# Mutating a minibinder against a Roadblock/LAMTOR2 domain-containing protein

Target sequence: MVSRLGLVLKELNENGNFRASLFATSTGLVLASQKEEGIDERVVAAMGSLLSESSTKAAEELNLSDVTSMKIKYKEDYIIMRNIIINENTQFLLAILAKLPSSEEIERYMDQLLDWAEENSKGELEKLTSL

Starting binder sequence: SIPRKFEQLAEIAASFFDESDEGKGNLAEFLAARFGIPVDDMRDLVLFLAHHPGDPELRARAQRTFERGMRAAQ

Modelled complex:
């Protein structure tokens, strides 16, 4: 049987030409990943967990709604992270590492792919929490 | 019911067949808290069920282990 999460990540990388993609727990544990050799996606997951914790605290202090997305631009690379909220107590991380988009249109397409990936992974992630 | 929860665990573990052993271990850590079973026991269960999804004797052994763990956690 092939993992639904793994299939989503494979499609994501193929359509977006991403260097890595992953699903992780809110504590930064990688559940599934697709990546180029040599990439340690655990670093991305750990960073995402720390950023989610800090962002949630800031949202509480400022009376903001839930954090849904976080983006980090490097000189040649781009990391996008999404919080996938299942319920009040449970969320997961979806993250990608990619080359910087050469245009806003490509960046918008990346966001559309992530929207698709979130929609197509929620069912499986919900199964993990329904126990 | 405990038998129903075992069936759900086995289905989830089998769906991770293609994931790395590290990914399966991380799944086990996530699930251990939810079932109240020690992480090492859950890791053994997840890895076993993911790698032997079609072997009924091995599945029955895993089920007895799971049910023992669930009863101990109560």
């Amino acid at each position: 049987m092939v993992s639904r999460l793994g299939l989503v990540l494979k499609e994501l990388n193929e359509n977006g030409n991403f260097r890595a993609s992953l699903f992780a727990t809110s504590t930064g544990l990688v559940l599934a990943s697709q990546k180029e050799e040599g990439i340690d996606e655990r670093v991305v997951a750990a960073m995402g967990s720390l950023l989610s914790e800090s962002s949630t605290k800031a949202a509480e202090e400022l009376n903001l709604s839930d954090v849904t997305s976080m983006k980090i631009k490097y000189k040649e690379d781009y990391i996008i992270m999404r919080n996938i909220i299942i319920n009040e107590n449970t969320q997961f991380l979806l993250a990608i590492l990619a080359k910087l988009p050469s245009s806003e249109e490509i960046e918008r397409y990346m966001d559309q792919l992530l929207d698709w990936a979130e929609e197509n992974s929620k069912g499986e992630l919900e199964k993990l929490t329904s126990l | 019911s405990i038998p129903r929860k075992f069936e759900q665990l086995a289905e989830i573990a089998a769906s991770f067949f293609d994931e790395s052993d590290e990914g399966k271990g991380n799944l086990a850590e996530f699930l251990a808290a939810r079932f109240g079973i020690p992480v090492d026991d859950m890791r053994d269960l997840v890895l076993f069920l993911a790698h032997h999804p079609g072997d009924p004797e091995l599945r029955a052994r895993a089920q007895r282990t799971f049910e023992r763990g669930m009863r101990a956690a109560q």

The 74-residue binder met its target, a Roadblock/LAMTOR2 domain-containing protein, with two helices and the loop between them. They covered the target's L29, V30 and L31 and its C-terminal stretch from E124 to L131. All complexes here were modeled and all outcomes predicted, with nothing measured.

Each round mutated the best design so far, called the parent, and only an improvement replaced it.

## Round 1: E11K and F16S

Together, E11K and F16S were expected to weaken the complex. In the parent's first helix, E11 formed a salt bridge with target K127, and F16 lay against target L31. The variant could not be placed reliably, so its contacts are unknown. Charge repulsion and loss of the aromatic ring are both plausible causes.

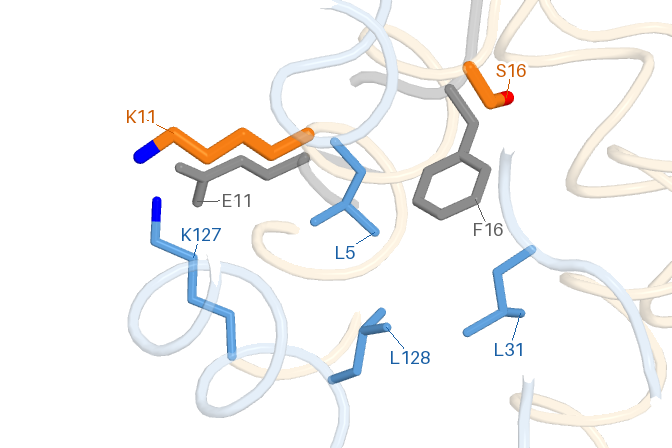
E11K and F16S, with old side chains in gray, new ones in orange, and target L5, L31, K127 and L128 in blue. Throughout, dashed lines are the polar contacts of just the one model drawn; some don't hold up in repeat predictions, and the text doesn't count them.

## Round 2: G23H

With G23H, the predicted verdict was a large improvement, and this variant became the parent. Glycine, in the second helix, had only grazed target V30 and L31. Histidine packed against both and against target A32, and hydrogen-bonded to target E41. Binder D18 also gained a hydrogen bond to the backbone of target M1. The ring probably filled vacant space while offering a polar atom to the nearby acid.

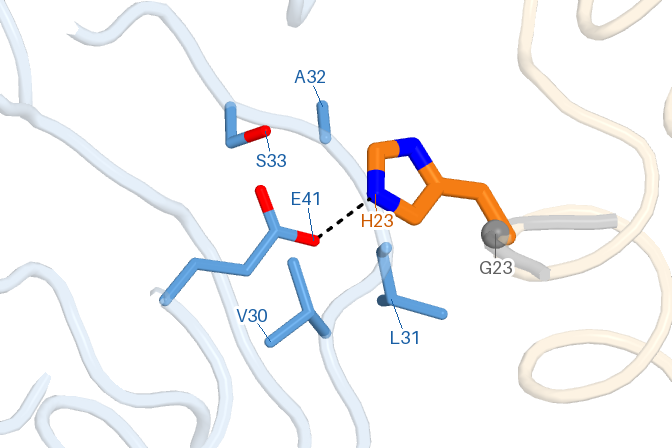
G23H with target V30, L31, A32, S33 and E41.

## Round 3: D18L

Modeled binding deteriorated after D18L. From the binder's loop, aspartate had touched target M1 and V2 and hydrogen-bonded to the backbone of each. Leucine, whose side chain cannot form such bonds, kept only the packing against V2, apparently a poor exchange.

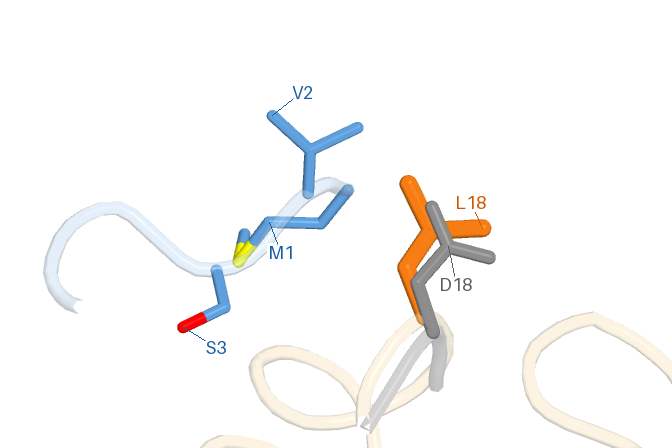
D18L with target M1, V2 and S3.

## Round 4: R34Q

On this prediction, R34Q made binding little different, and the parent stayed. Arginine, in the second helix, had rested on target T129 and hydrogen-bonded to its backbone and to target T90. Glutamine bonded to the backbone of target L128 instead, suggesting that one backbone partner could replace another.

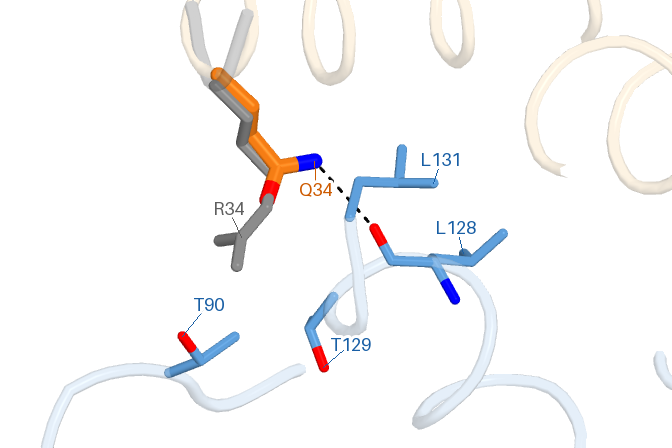
R34Q with target T90, L128, T129 and L131.

## Round 5: H23M

H23M was expected to weaken the complex. Methionine still covered target V30, L31 and A32 but lacked the hydrogen bond to target E41, and binder D18 lost its bonds to the target's N-terminus. Filling the space thus seemed to be only part of what histidine offered.

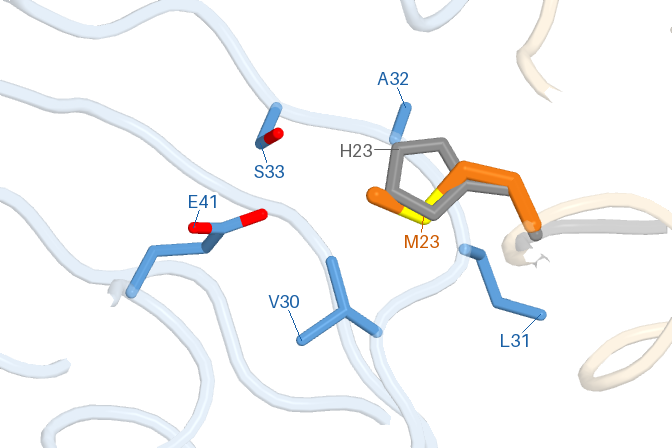
H23M with target V30, L31, A32, S33 and E41.

## Round 6: F16Y

For F16Y, the computed verdict was essentially no change, so F16 remained. Tyrosine traded packing against target L31 for a hydrogen bond to its backbone and contact with target S3. Losses elsewhere, including the bond from binder S15 to target E124, may have offset these gains.

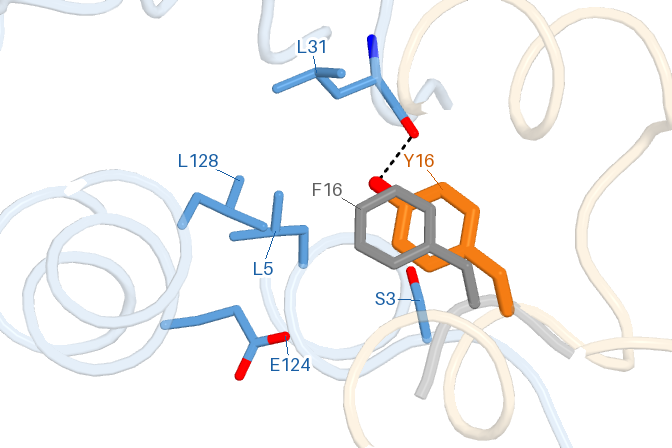
F16Y with target S3, L5, L31, E124 and L128.

## Round 7: K5I and L27F

Predicted binding deteriorated after K5I and L27F. Binder position 5 only brushed target L131 with either residue, and position 27 stayed against target L128. Binder L31 gained contact with target L131, but E19 lost its packing against target S3 and R34 its bond to target T90. The larger ring may have shifted the fit, though neither mutation was tested alone.

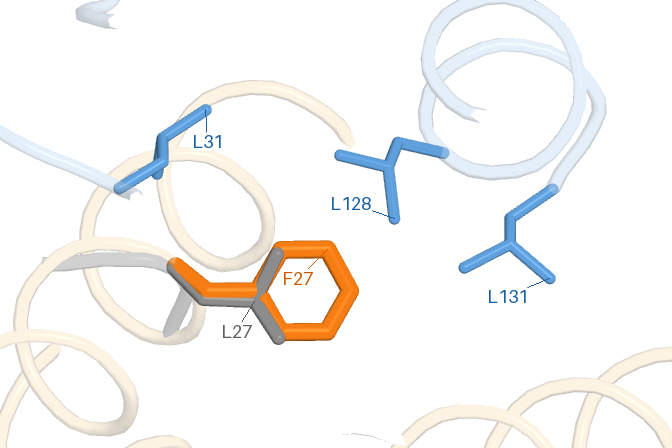
L27F with target L31, L128 and L131.

## Round 8: E19S

In the model, E19S left binding about the same, and it was not kept. The loop glutamate had hydrogen-bonded to target S3 and packed against S3 and A32, whereas serine scarcely reached S3. Binder D18 also lost its bonds to the target backbone, so these loop contacts appeared dispensable.

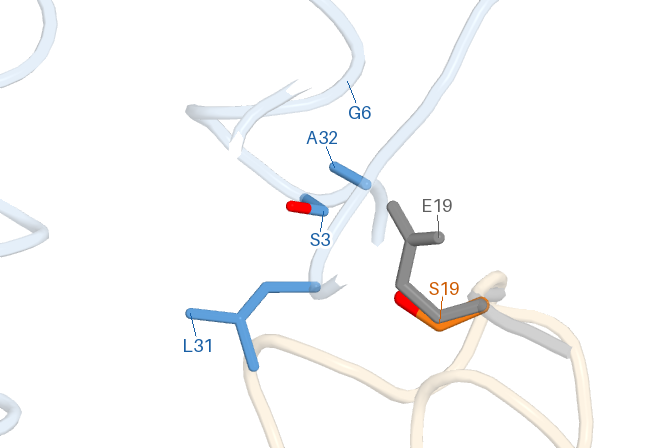
E19S with target S3, G6, L31 and A32.

## Round 9: L31R and R34Y

The binder mutations L31R and R34Y were expected to weaken the complex greatly. Binder L31 had lightly touched target L128 and L131, while R34 bonded to target T90 and T129. No trustworthy arrangement emerged for the variant. A charge beside two leucines could be costly, as could a rigid ring replacing arginine, but the effects cannot be separated.

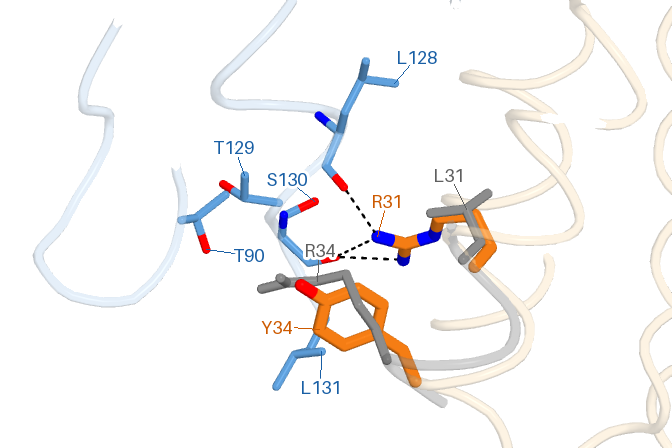
L31R and R34Y with target T90, L128, T129, S130 and L131.

## Round 10: F17G and R34K

With F17G and R34K, the predicted verdict was improvement, and both were carried forward. In the loop, F17 had no lasting target contact, and glycine just brushed target M1. Lysine kept the bond to the backbone of target T129, lost the one to T90, and packed against L131 instead of T129.

Binder H23 also gained contact with target S33, and binder L31 with target L131. Closer packing may explain the gain, but neither mutation can take the credit alone.

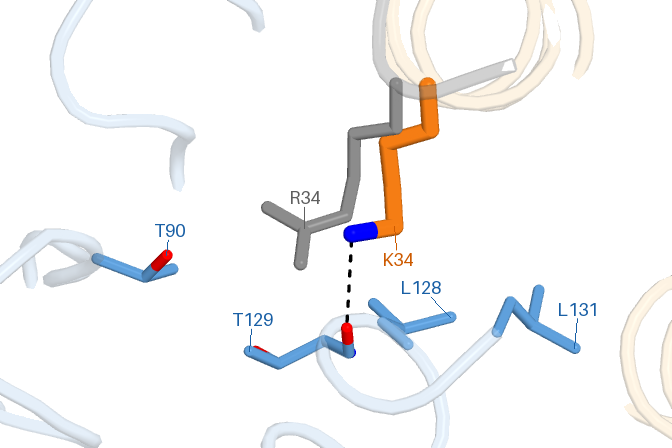
R34K with target T90, L128, T129 and L131.

## Round 11: H23S and G54D

Computed binding deteriorated after H23S and G54D. Serine retained contact with target L31 but gave up V30, A32, S33 and the hydrogen bond to E41. Binder position 54, in a loop, made no stable target contact either way. The smaller side chain at 23 is therefore the likelier cause, although it was not isolated.

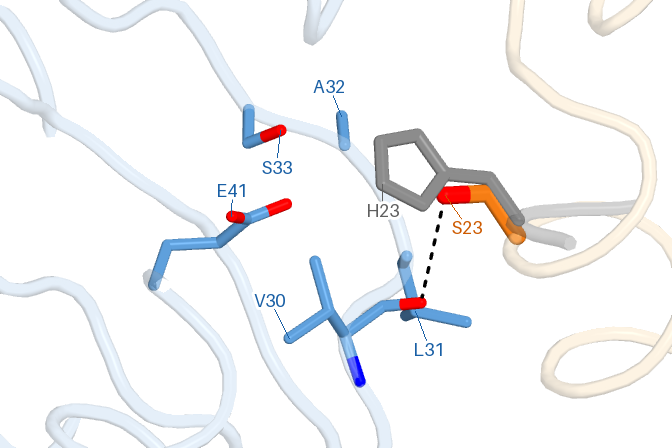
H23S with target V30, L31, A32, S33 and E41.

## Round 12: K34V

On this prediction, K34V made binding weaker. Valine lost lysine's bond to the backbone of target T129 and hardly reached target L131. Packing also lapsed between binder N26 and target V30, and between binder L31 and target L131. A short, branched side chain probably lacked both the reach and the hydrogen-bond donor useful here.

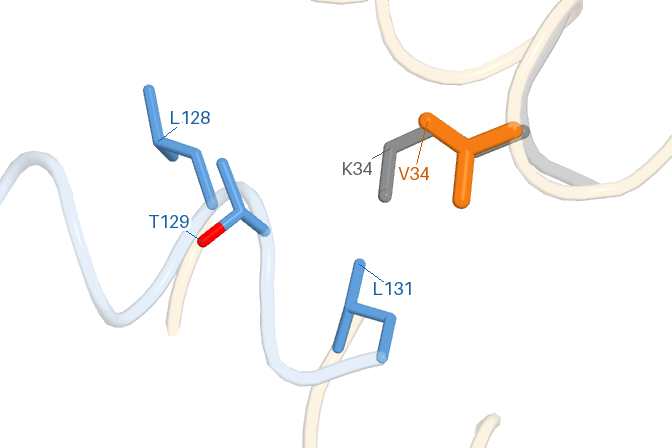
K34V with target L128, T129 and L131.

## Round 13: E22D

E22D was expected to leave the complex about as stable, and E22 stayed. In this parent, the second-helix glutamate sat near the like charge of target E41, while aspartate had no steady partner. Any relief of repulsion was apparently too small to matter.

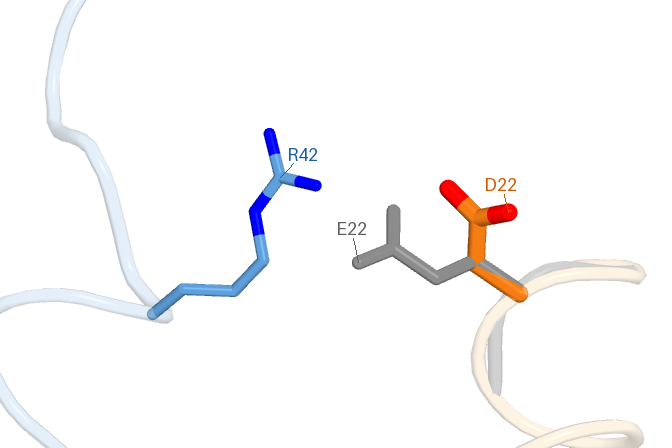
E22D with target R42.

## Round 14: D18G

For D18G, the modeled verdict was no real change, so D18 remained. Here aspartate packed against target M1 and V2, which glycine only skimmed. A new bond from binder K34 to the backbone of target L131 may have compensated. Since glycine was tolerated, leucine's earlier penalty may have involved its bulk as well as lost bonds.

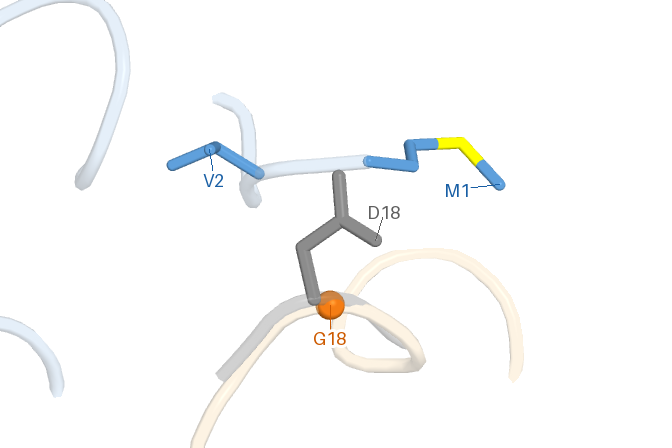
D18G with target M1 and V2.

## Round 15: E22I and E29D

Predicted binding declined after E22I and E29D. Isoleucine removed the charge near target E41 but found no contact of its own. Further along the second helix, E29 had lain against target L29, which the shorter aspartate barely reached. That lost packing may have mattered, as may both new residues' lower preference for helices.

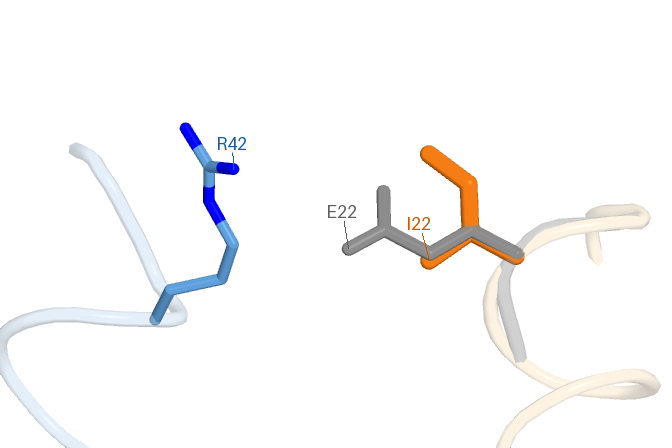
E22I with target R42.

## Round 16: F16I

In the model, F16I made binding weaker. Phenylalanine had rested on target L31, whereas isoleucine only grazed it and target S3. Binder D18 gained a bond to the backbone of S3, but binder L31 lost contact with target L131. Given that tyrosine was tolerated, position 16 seemed to need an aromatic ring's reach.

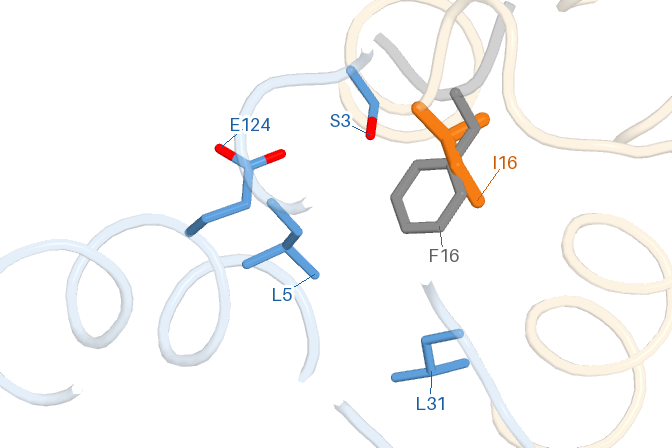
F16I with target S3, L5, L31 and E124.

## Round 17: E11D

E11D was expected to leave the complex essentially unchanged and was not adopted. Neither acid held a steady target contact in this background. The starting salt bridge to target K127 was thus probably not a mainstay of the interface.

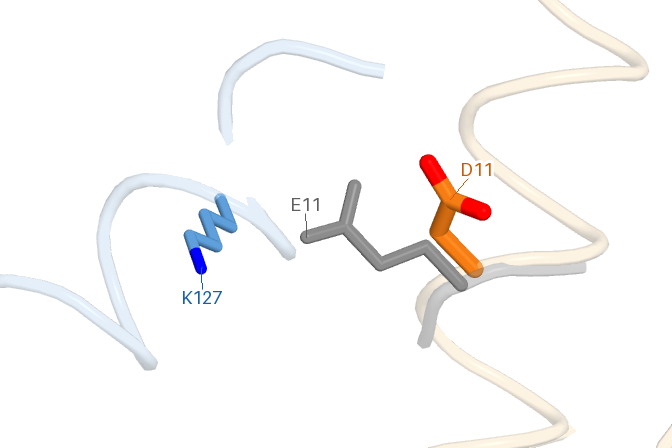
E11D with target K127.

## Round 18: F35L

With F35L, the predicted verdict was improvement, and the variant became the parent. Both side chains packed against target L131 from the second helix. With leucine, binder L9 joined in against L131, while H23 lost contact with target S33. The smaller side chain may have let the two helices close around the target's terminal leucine.

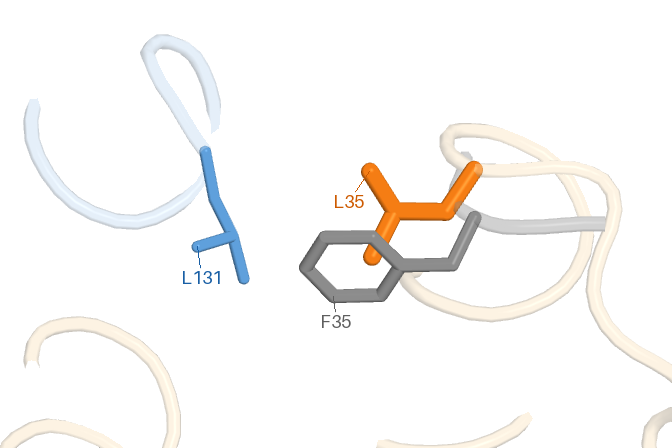
F35L with target L131.

## The best design

The best design carried F17G, G23H, R34K and F35L. It was predicted to bind far better than the start, and its interface was modeled with confidence.

Final sequence: SIPRKFEQLAEIAASFGDESDEHKGNLAEFLAAKLGIPVDDMRDLVLFLAHHPGDPELRARAQRTFERGMRAAQ

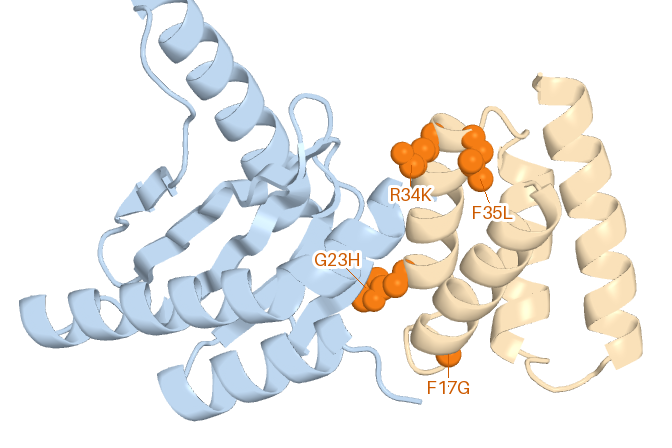
The final complex, with the target in pale blue, the binder in pale orange and side chains that differ from the start as orange spheres.

## What this target wants from a binder

The predictions favor histidine at binder position 23, covering target V30, L31 and A32 while bonding to E41, and an aromatic ring at 16 beside target L31. At 34, they favor a long, flexible donor that reaches the target's C-terminal backbone.

They also favor largely nonpolar packing around two target leucines: binder I12, L27 and F30 against L128, and binder Q8, L9, L31 and L35 against L131. Leucine outranked phenylalanine at 35. Binder S15 and N26 added hydrogen bonds but were never varied, while positions 11, 18, 19 and 22 each tolerated a smaller residue.

The models argue against methionine at 23, isoleucine at 16, leucine at 18 and valine at 34. Other suspects, including serine at 16 or 23, a larger residue at 27 and arginine at 31, fared poorly but were tried only alongside a second mutation.